Student: The target is a DUF3168 domain-containing protein from Nonomuraea: MTWLDSRPLVNAIIAVVDAALPNTIGVYWGGAPQGVAVPYAVLYPDVGMESPADRSLSDDVPNDLLFQVTSVGSTAEQAVLVADKVAAALLDAVPAVAGRRVRPIRHEGSQPVRRDDVSTELFFATAQFLARSEAA

The starting design is a 65-residue minibinder: NRNKGIEFTEEDLELIRLFLRQDEEKLAELKESGSDPKFIAQQERFVEDFRNEMRLYEAWKASQQ

Backbone model:
Amino acid sequence: MTWLDSRPLVNAIIAVVDAALPNTIGVYWGGAPQGVAVPYAVLYPDVGMESPADRSLSDDVPNDLLFQVTSVGSTAEQAVLVADKVAAALLDAVPAVAGRRVRPIRHEGSQPVRRDDVSTELFFATAQFLARSEAA
Amino acid sequence: NRNKGIEFTEEDLELIRLFLRQDEEKLAELKESGSDPKFIAQQERFVEDFRNEMRLYEAWKASQQ
Repeated sequence: MTWLDSRPLVNAIIAVVDAALPNTIGVYWGGAPQGVAVPYAVLYPDVGMESPADRSLSDDVPNDLLFQVTSVGSTAEQAVLVADKVAAALLDAVPAVAGRRVRPIRHEGSQPVRRDDVSTELFFATAQFLARSEAA
Repeated sequence: NRNKGIEFTEEDLELIRLFLRQDEEKLAELKESGSDPKFIAQQERFVEDFRNEMRLYEAWKASQQ
């Protein structure tokens, strides 16, 4: 076992976001089903994640999970409001993962809300976050 | 701020009401401007889905009293 399984941490992060949103707003991993009702949020783990290979040789190696959350709405204001609730829920959150000490989540960046330039008439607000953890 | 088995707050409900109003206003704008029927139909479905969720939530809330 030379690497960390990220799925428990990703699931814990999704649970944090899902708990902060009304039940009518879906939170999805890696993509939303086609035609899903807006607004919704999508979590993309591993975007730009860096894992030093040399550090994976010890049980005590810190793990950095870089992930992105894209909030989607039918208007720009709707997308921004969902993105604001997502960021408020994630900043300084400490997801519970068995066998891991997870540090408070940090905000790494965000992009201005944008309209899909192809044809969906949907608006997107994206932010990046870092979840660092280590063996407990 | 929680009932047993339900995690909605008043803030969440007000947010959902705002989102429904925004969706309805966008639908009216699309129809008035003569937008592509595909987008009008998509927006009509979004509005109807949100209205249905609101009805279900309010019916559930009433049944807890």

Where do they meet?

Tutor: The binder's first helix lies against target P22, I25 and P39 and the stretch from S74 to K85. Its second helix reaches target T24, G35 to P39, and S119 to L122. All structures and outcomes here are computed predictions, unconfirmed by experiment.

Student: Binder E29, in the first helix, has no steady target contact. Is the E29->A variant stronger or weaker than the start?

Tutor: Neither; it is predicted to be about on par. Alanine makes no steady contact either, so this side chain probably matters little. The start remains the running best.

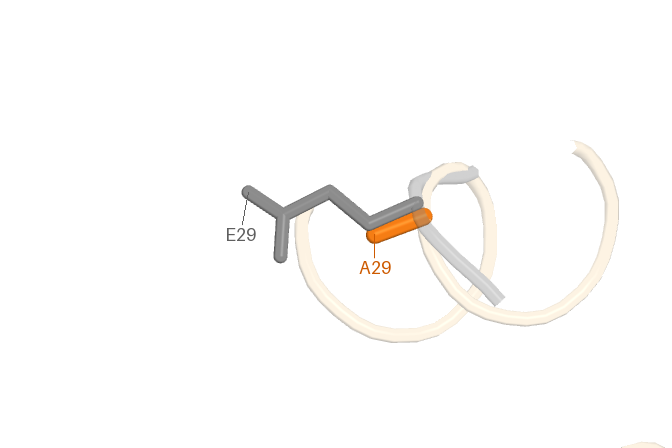
E29->A, with no target residue near enough to draw; close-ups show old side chains in gray, new ones in orange and target residues in blue. Dashes in these pictures mark polar contacts in a single prediction; only those that persist from model to model count as bonds in the text.

Student: Binder F8, in the opening loop, grazes target N23, and first-helix L18 grazes target E77 and L81. Suppose F8->Q and L18->Q were introduced. What would happen?

Tutor: Little change in predicted binding, so neither is kept. Q8 rests against target N23 and Q18 against target L81. These peripheral positions seem to tolerate polar side chains.

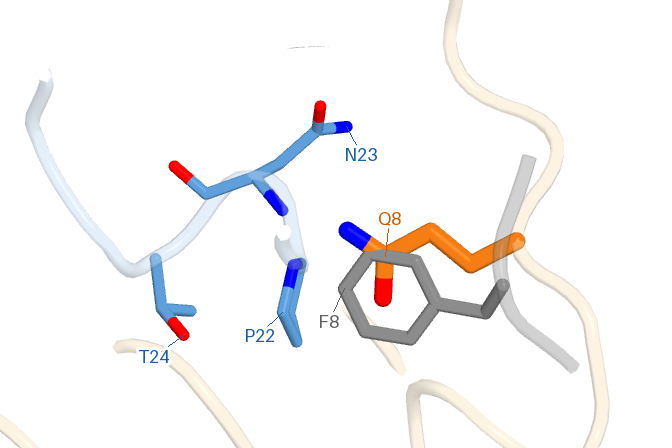
F8->Q beside target P22, N23 and T24.

Student: Binder L15 touches target P22, L81 and K85, while second-helix F39 lies against target S119, T120 and E121. Does a variant with L15->N and F39->Y gain or lose affinity?

Tutor: It loses predicted affinity and is dropped. No reliable bound arrangement emerges. Asparagine may suit the nonpolar contact poorly, or tyrosine's hydroxyl may be hard to accommodate, but their effects cannot be separated.

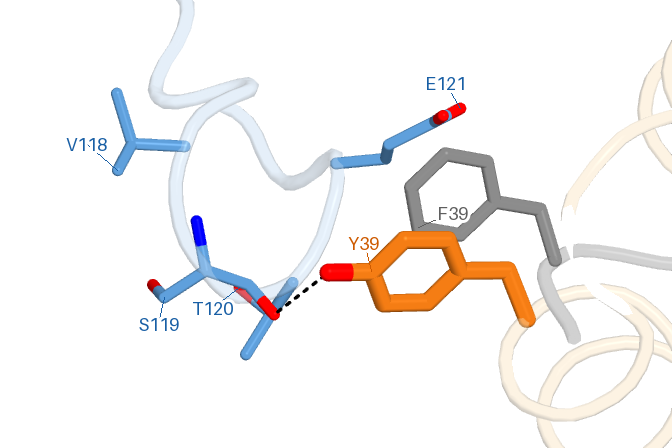
F39->Y with target V118, S119, T120 and E121.

Student: Binder Q42, in the second helix, hydrogen-bonds to the backbone of target T120. True or false: Q42->D would boost affinity.

Tutor: False; predicted affinity stays level, and Q42 stays. The shorter aspartate has no steady target contact, while binder K26 gains a salt bridge to target E121. The T120 bond looks dispensable.

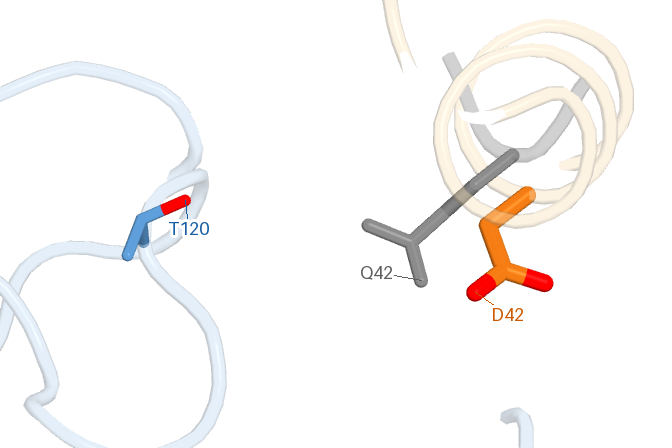
Q42->D near target T120.

Student: Would ordering L15->I, at that first-helix contact with target P22, L81 and K85, give me a better binder?

Tutor: No, the prediction is an equivalent binder, so leucine remains. Isoleucine touches the same residues, suggesting that either branching pattern supplies enough nonpolar surface.

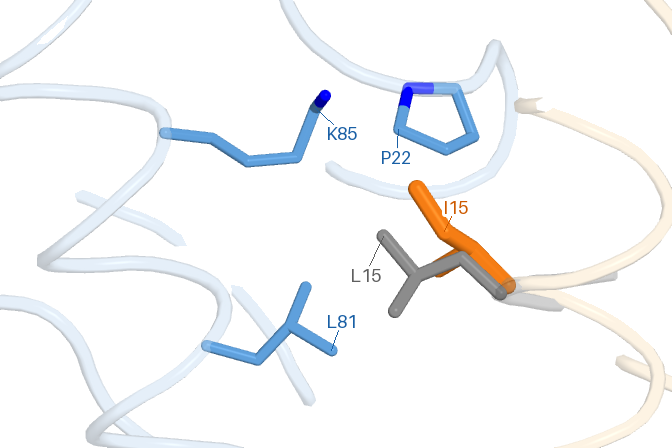
L15->I among target P22, L81 and K85.

Student: In the binder's second helix, F50 touches target P39 and E53 touches target T24. Is the variant with F50->L and E53->M stronger or weaker than the running best?

Tutor: Neither; modelled binding is similar, and the pair is not kept. L50 only brushes target V38, while M53 still meets target T24. The ring's contact with P39 seems expendable, unless methionine compensates.

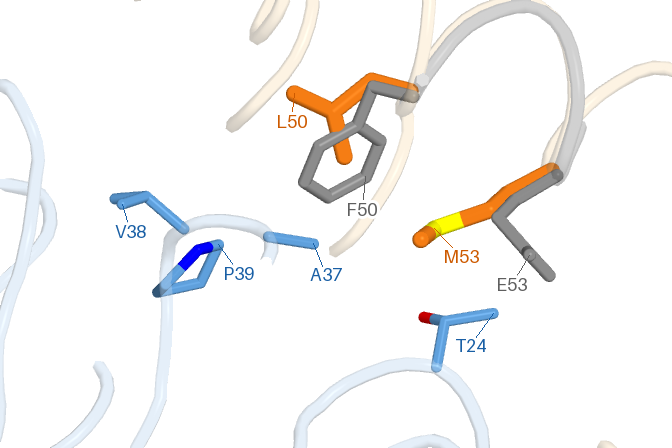
F50->L and E53->M with target T24, A37, V38 and P39.

Student: Suppose F39->M replaced the binder ring lying against target S119, T120 and E121. What would happen to binding?

Tutor: It is predicted to weaken, so F39 stays. The variant cannot be placed with confidence, leaving its contacts unknown. Perhaps a flat, rigid ring supports this target loop better than a flexible chain.

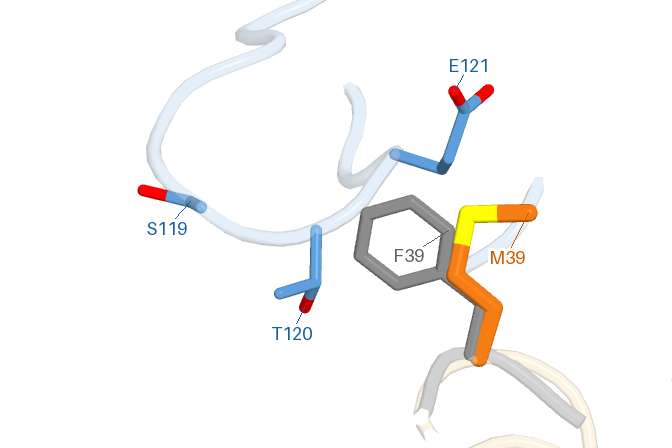
F39->M beside target S119, T120 and E121.

Student: Binder F19, in the first helix, sits among target I25, P39, Q78, L81 and V82. Second-helix R45 hydrogen-bonds to the backbone of target G35. Do F19->Y and R45->N together gain or lose affinity?

Tutor: They lose predicted affinity and are discarded, with no dependable pose to inspect. Burying a hydroxyl in a largely nonpolar pocket could be costly, and asparagine may fall short of G35. Either mutation could be responsible.

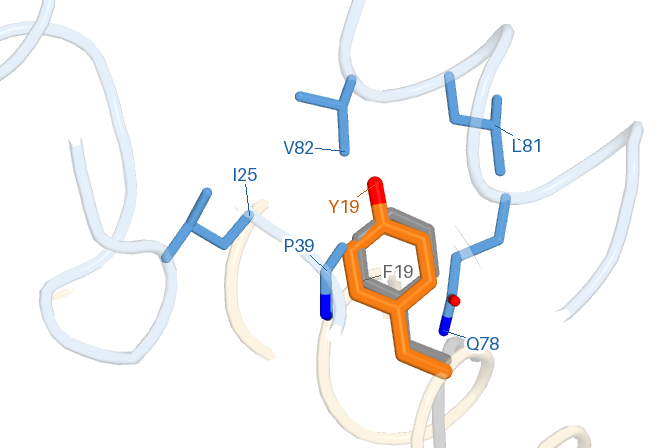
F19->Y among target I25, P39, Q78, L81 and V82.

Student: Binder E7, in the opening loop, makes no lasting target contact. True or false: E7->P would boost affinity.

Tutor: True, predicted affinity goes up, making this the running best. Proline only grazes target N23, but binder R2 now hydrogen-bonds to the backbone of target T24, and the backbone of binder I6 bonds to target N23. Proline restricts backbone motion, so it may settle its neighbours against the target.

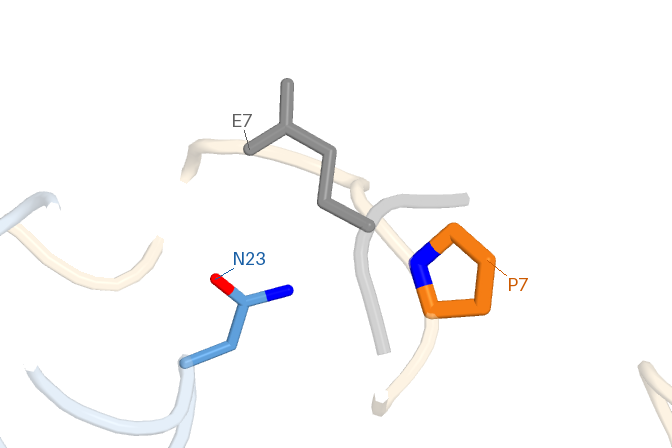
E7->P near target N23, with the old binder laid onto the new pose.

Student: In the binder's first helix, D12 touches target P22, and D23 hydrogen-bonds to target S74 and Q78. Would ordering D12->S with D23->E give me a better binder?

Tutor: No, a far worse one is predicted, and both aspartates stay. Its placement is too uncertain to read contacts. Glutamate's extra carbon might misalign the hydrogen bonds, though the loss of D12 could also matter.

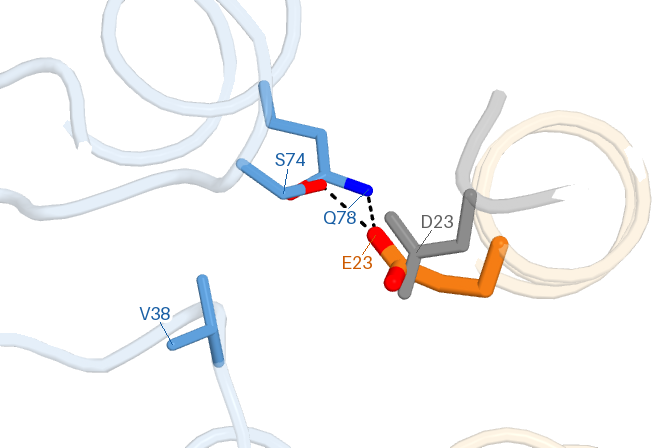
D23->E with target V38, S74 and Q78.

Student: Binder F8 now rests against target T24, and F50 against target P39. Is the variant with F8->W and F50->H stronger or weaker than the running best?

Tutor: Far stronger in the prediction, so both mutations join P7. W8 only brushes target N23, while H50 hydrogen-bonds to the backbone of target V38. Binder R2 and D12 gain bonds to the target backbone at V38 and N23, respectively, although some first-helix packing is lost. Histidine may help by offering a polar group that phenylalanine and leucine lack, but tryptophan could also be reshaping the loop, so neither gets sole credit.

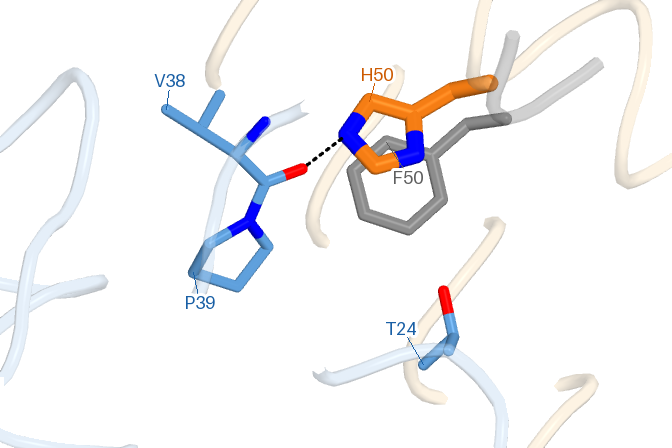
F50->H with target T24, V38 and P39.

Student: Binder I6, in the loop, leans on target N23. Suppose I6->G were introduced. What would happen?

Tutor: Binding is expected to improve, and this becomes the running best. Glycine has no steady target contact. Binder K26 gains packing against target E121, while binder K4 loses its salt bridge to target D18. These contacts do not clearly explain the gain; glycine may allow a more comfortable loop shape.

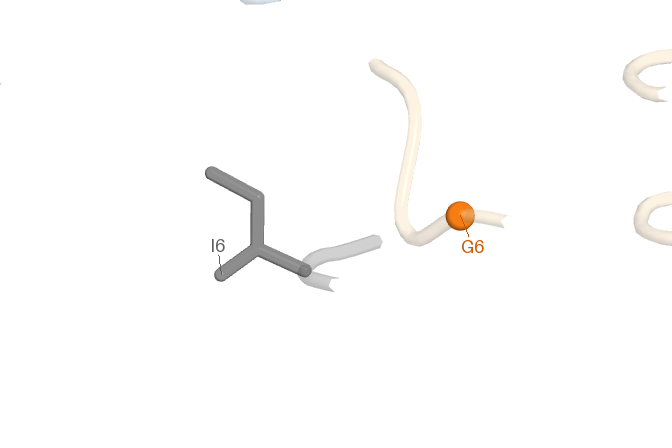
I6->G, with the old binder laid onto the new pose and no target residue close enough to draw.

Student: Binder D23 hydrogen-bonds to target S74 and Q78. Does the D23->N variant gain or lose affinity?

Tutor: It loses predicted affinity, so aspartate stays. The asparagine keeps those partners and adds a bond to the backbone of target V38, but binder D12 loses its bonds to target N23, and binder E11 leaves target P22. The negative charge may matter, or the binder may sit less favorably overall.

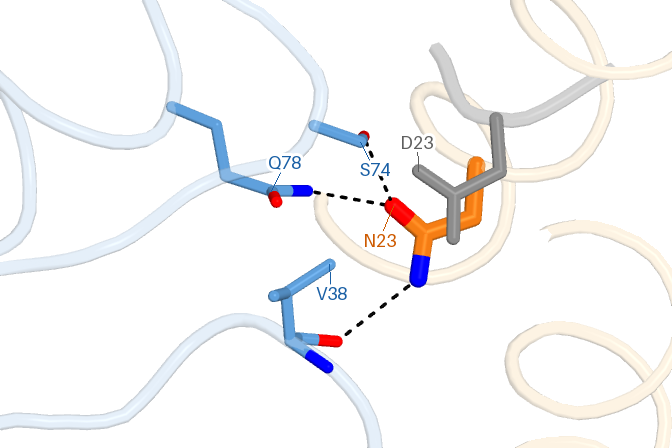
D23->N with target V38, S74 and Q78.

Student: Binder N1, at the chain's tip, hydrogen-bonds to the backbone of target T24. True or false: N1->A would boost affinity.

Tutor: False; computed affinity holds level, and N1 is retained. Alanine bonds through its backbone to target D18, and binder R2 reaches the backbone of target A37. The tip seems able to trade one attachment for another.

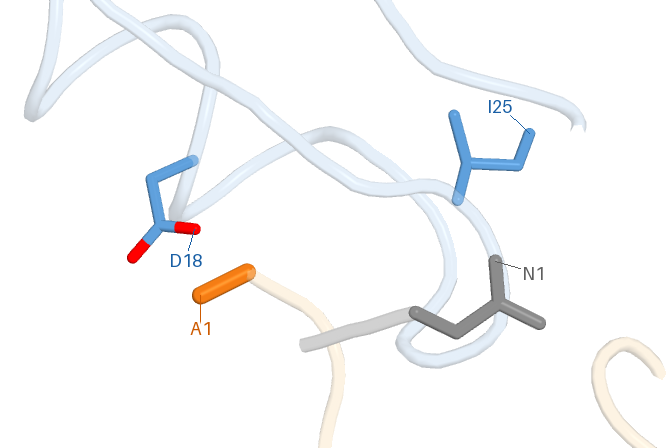
N1->A near target D18 and I25, with the old binder laid onto the new pose.

Student: Binder F19 now nestles among target T24, I25, P39, Q78 and L81. Would ordering F19->V give me a better binder?

Tutor: No, predicted binding is far worse, so F19 stays. Of those partners, valine keeps only P39. Binder I16 also loses target T24, and binder K26 loses packing against target T75 and E121. Valine is probably too small to span the pocket, unsettling contacts along the helix.

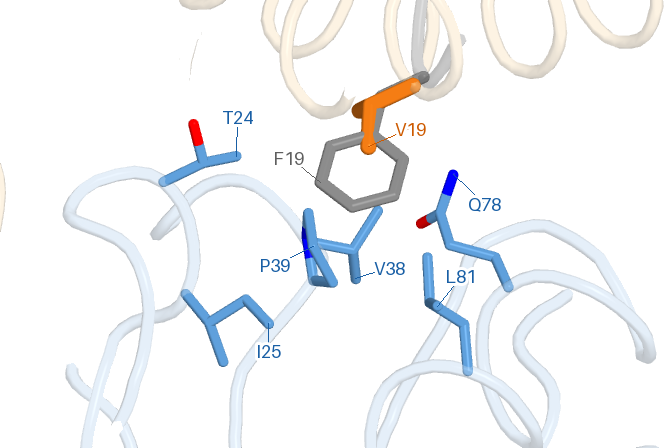
F19->V among target T24, I25, V38, P39, Q78 and L81.

Student: Binder K38, in the second helix, just skims target S119. Is the K38->R variant stronger or weaker than the running best?

Tutor: Neither; it is predicted to be on par and is not kept. Arginine finds no steady target contact, though binder Q22 gains a hydrogen bond to target E77. Exchanging positive side chains at the rim probably matters little.

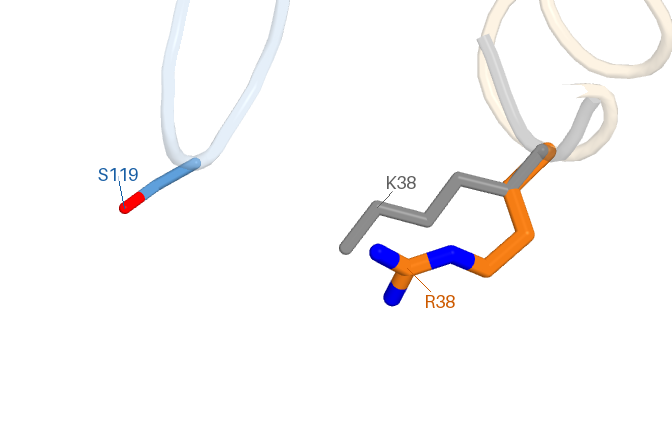
K38->R near target S119.

Student: Which design comes out best overall?

Tutor: The one carrying I6->G, E7->P, F8->W and F50->H. Its interface is confidently modelled, and it is predicted to bind far better than the start.

Its sequence is: NRNKGGPWTEEDLELIRLFLRQDEEKLAELKESGSDPKFIAQQERFVEDHRNEMRLYEAWKASQQ

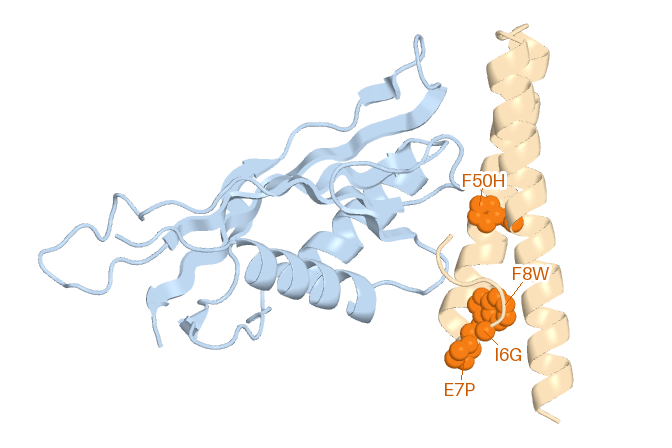
The final complex, with the target pale blue, the binder pale orange and side chains that differ from the start as orange spheres.

Student: What does this target want from a binder?

Tutor: The predictions favor nonpolar anchors bordered by well-placed polar groups. Binder position 19 suits phenylalanine, spanning the pocket around target I25, P39 and L81. Position 39 suits phenylalanine against target S119 to E121, and position 15 accepts leucine or isoleucine. Position 23 favors aspartate facing target S74 and Q78. Binder K26 meets target E121, and binder F46 covers target A37, V38 and L122, though no variant tests those positions.

They also favor proline at 7 and glycine at 6, apparently for loop shape, and W8 together with H50, whose ring bonds to the target backbone. The mutations tried at binder positions 1, 18, 29, 38, 42 and 53 make little predicted difference.

The predictions argue against shrinking F19 to valine, replacing F39 with methionine or neutralizing D23 to asparagine. They also disfavor L15->N with F39->Y, F19->Y with R45->N, and D12->S with D23->E, without showing which member of each pair is at fault.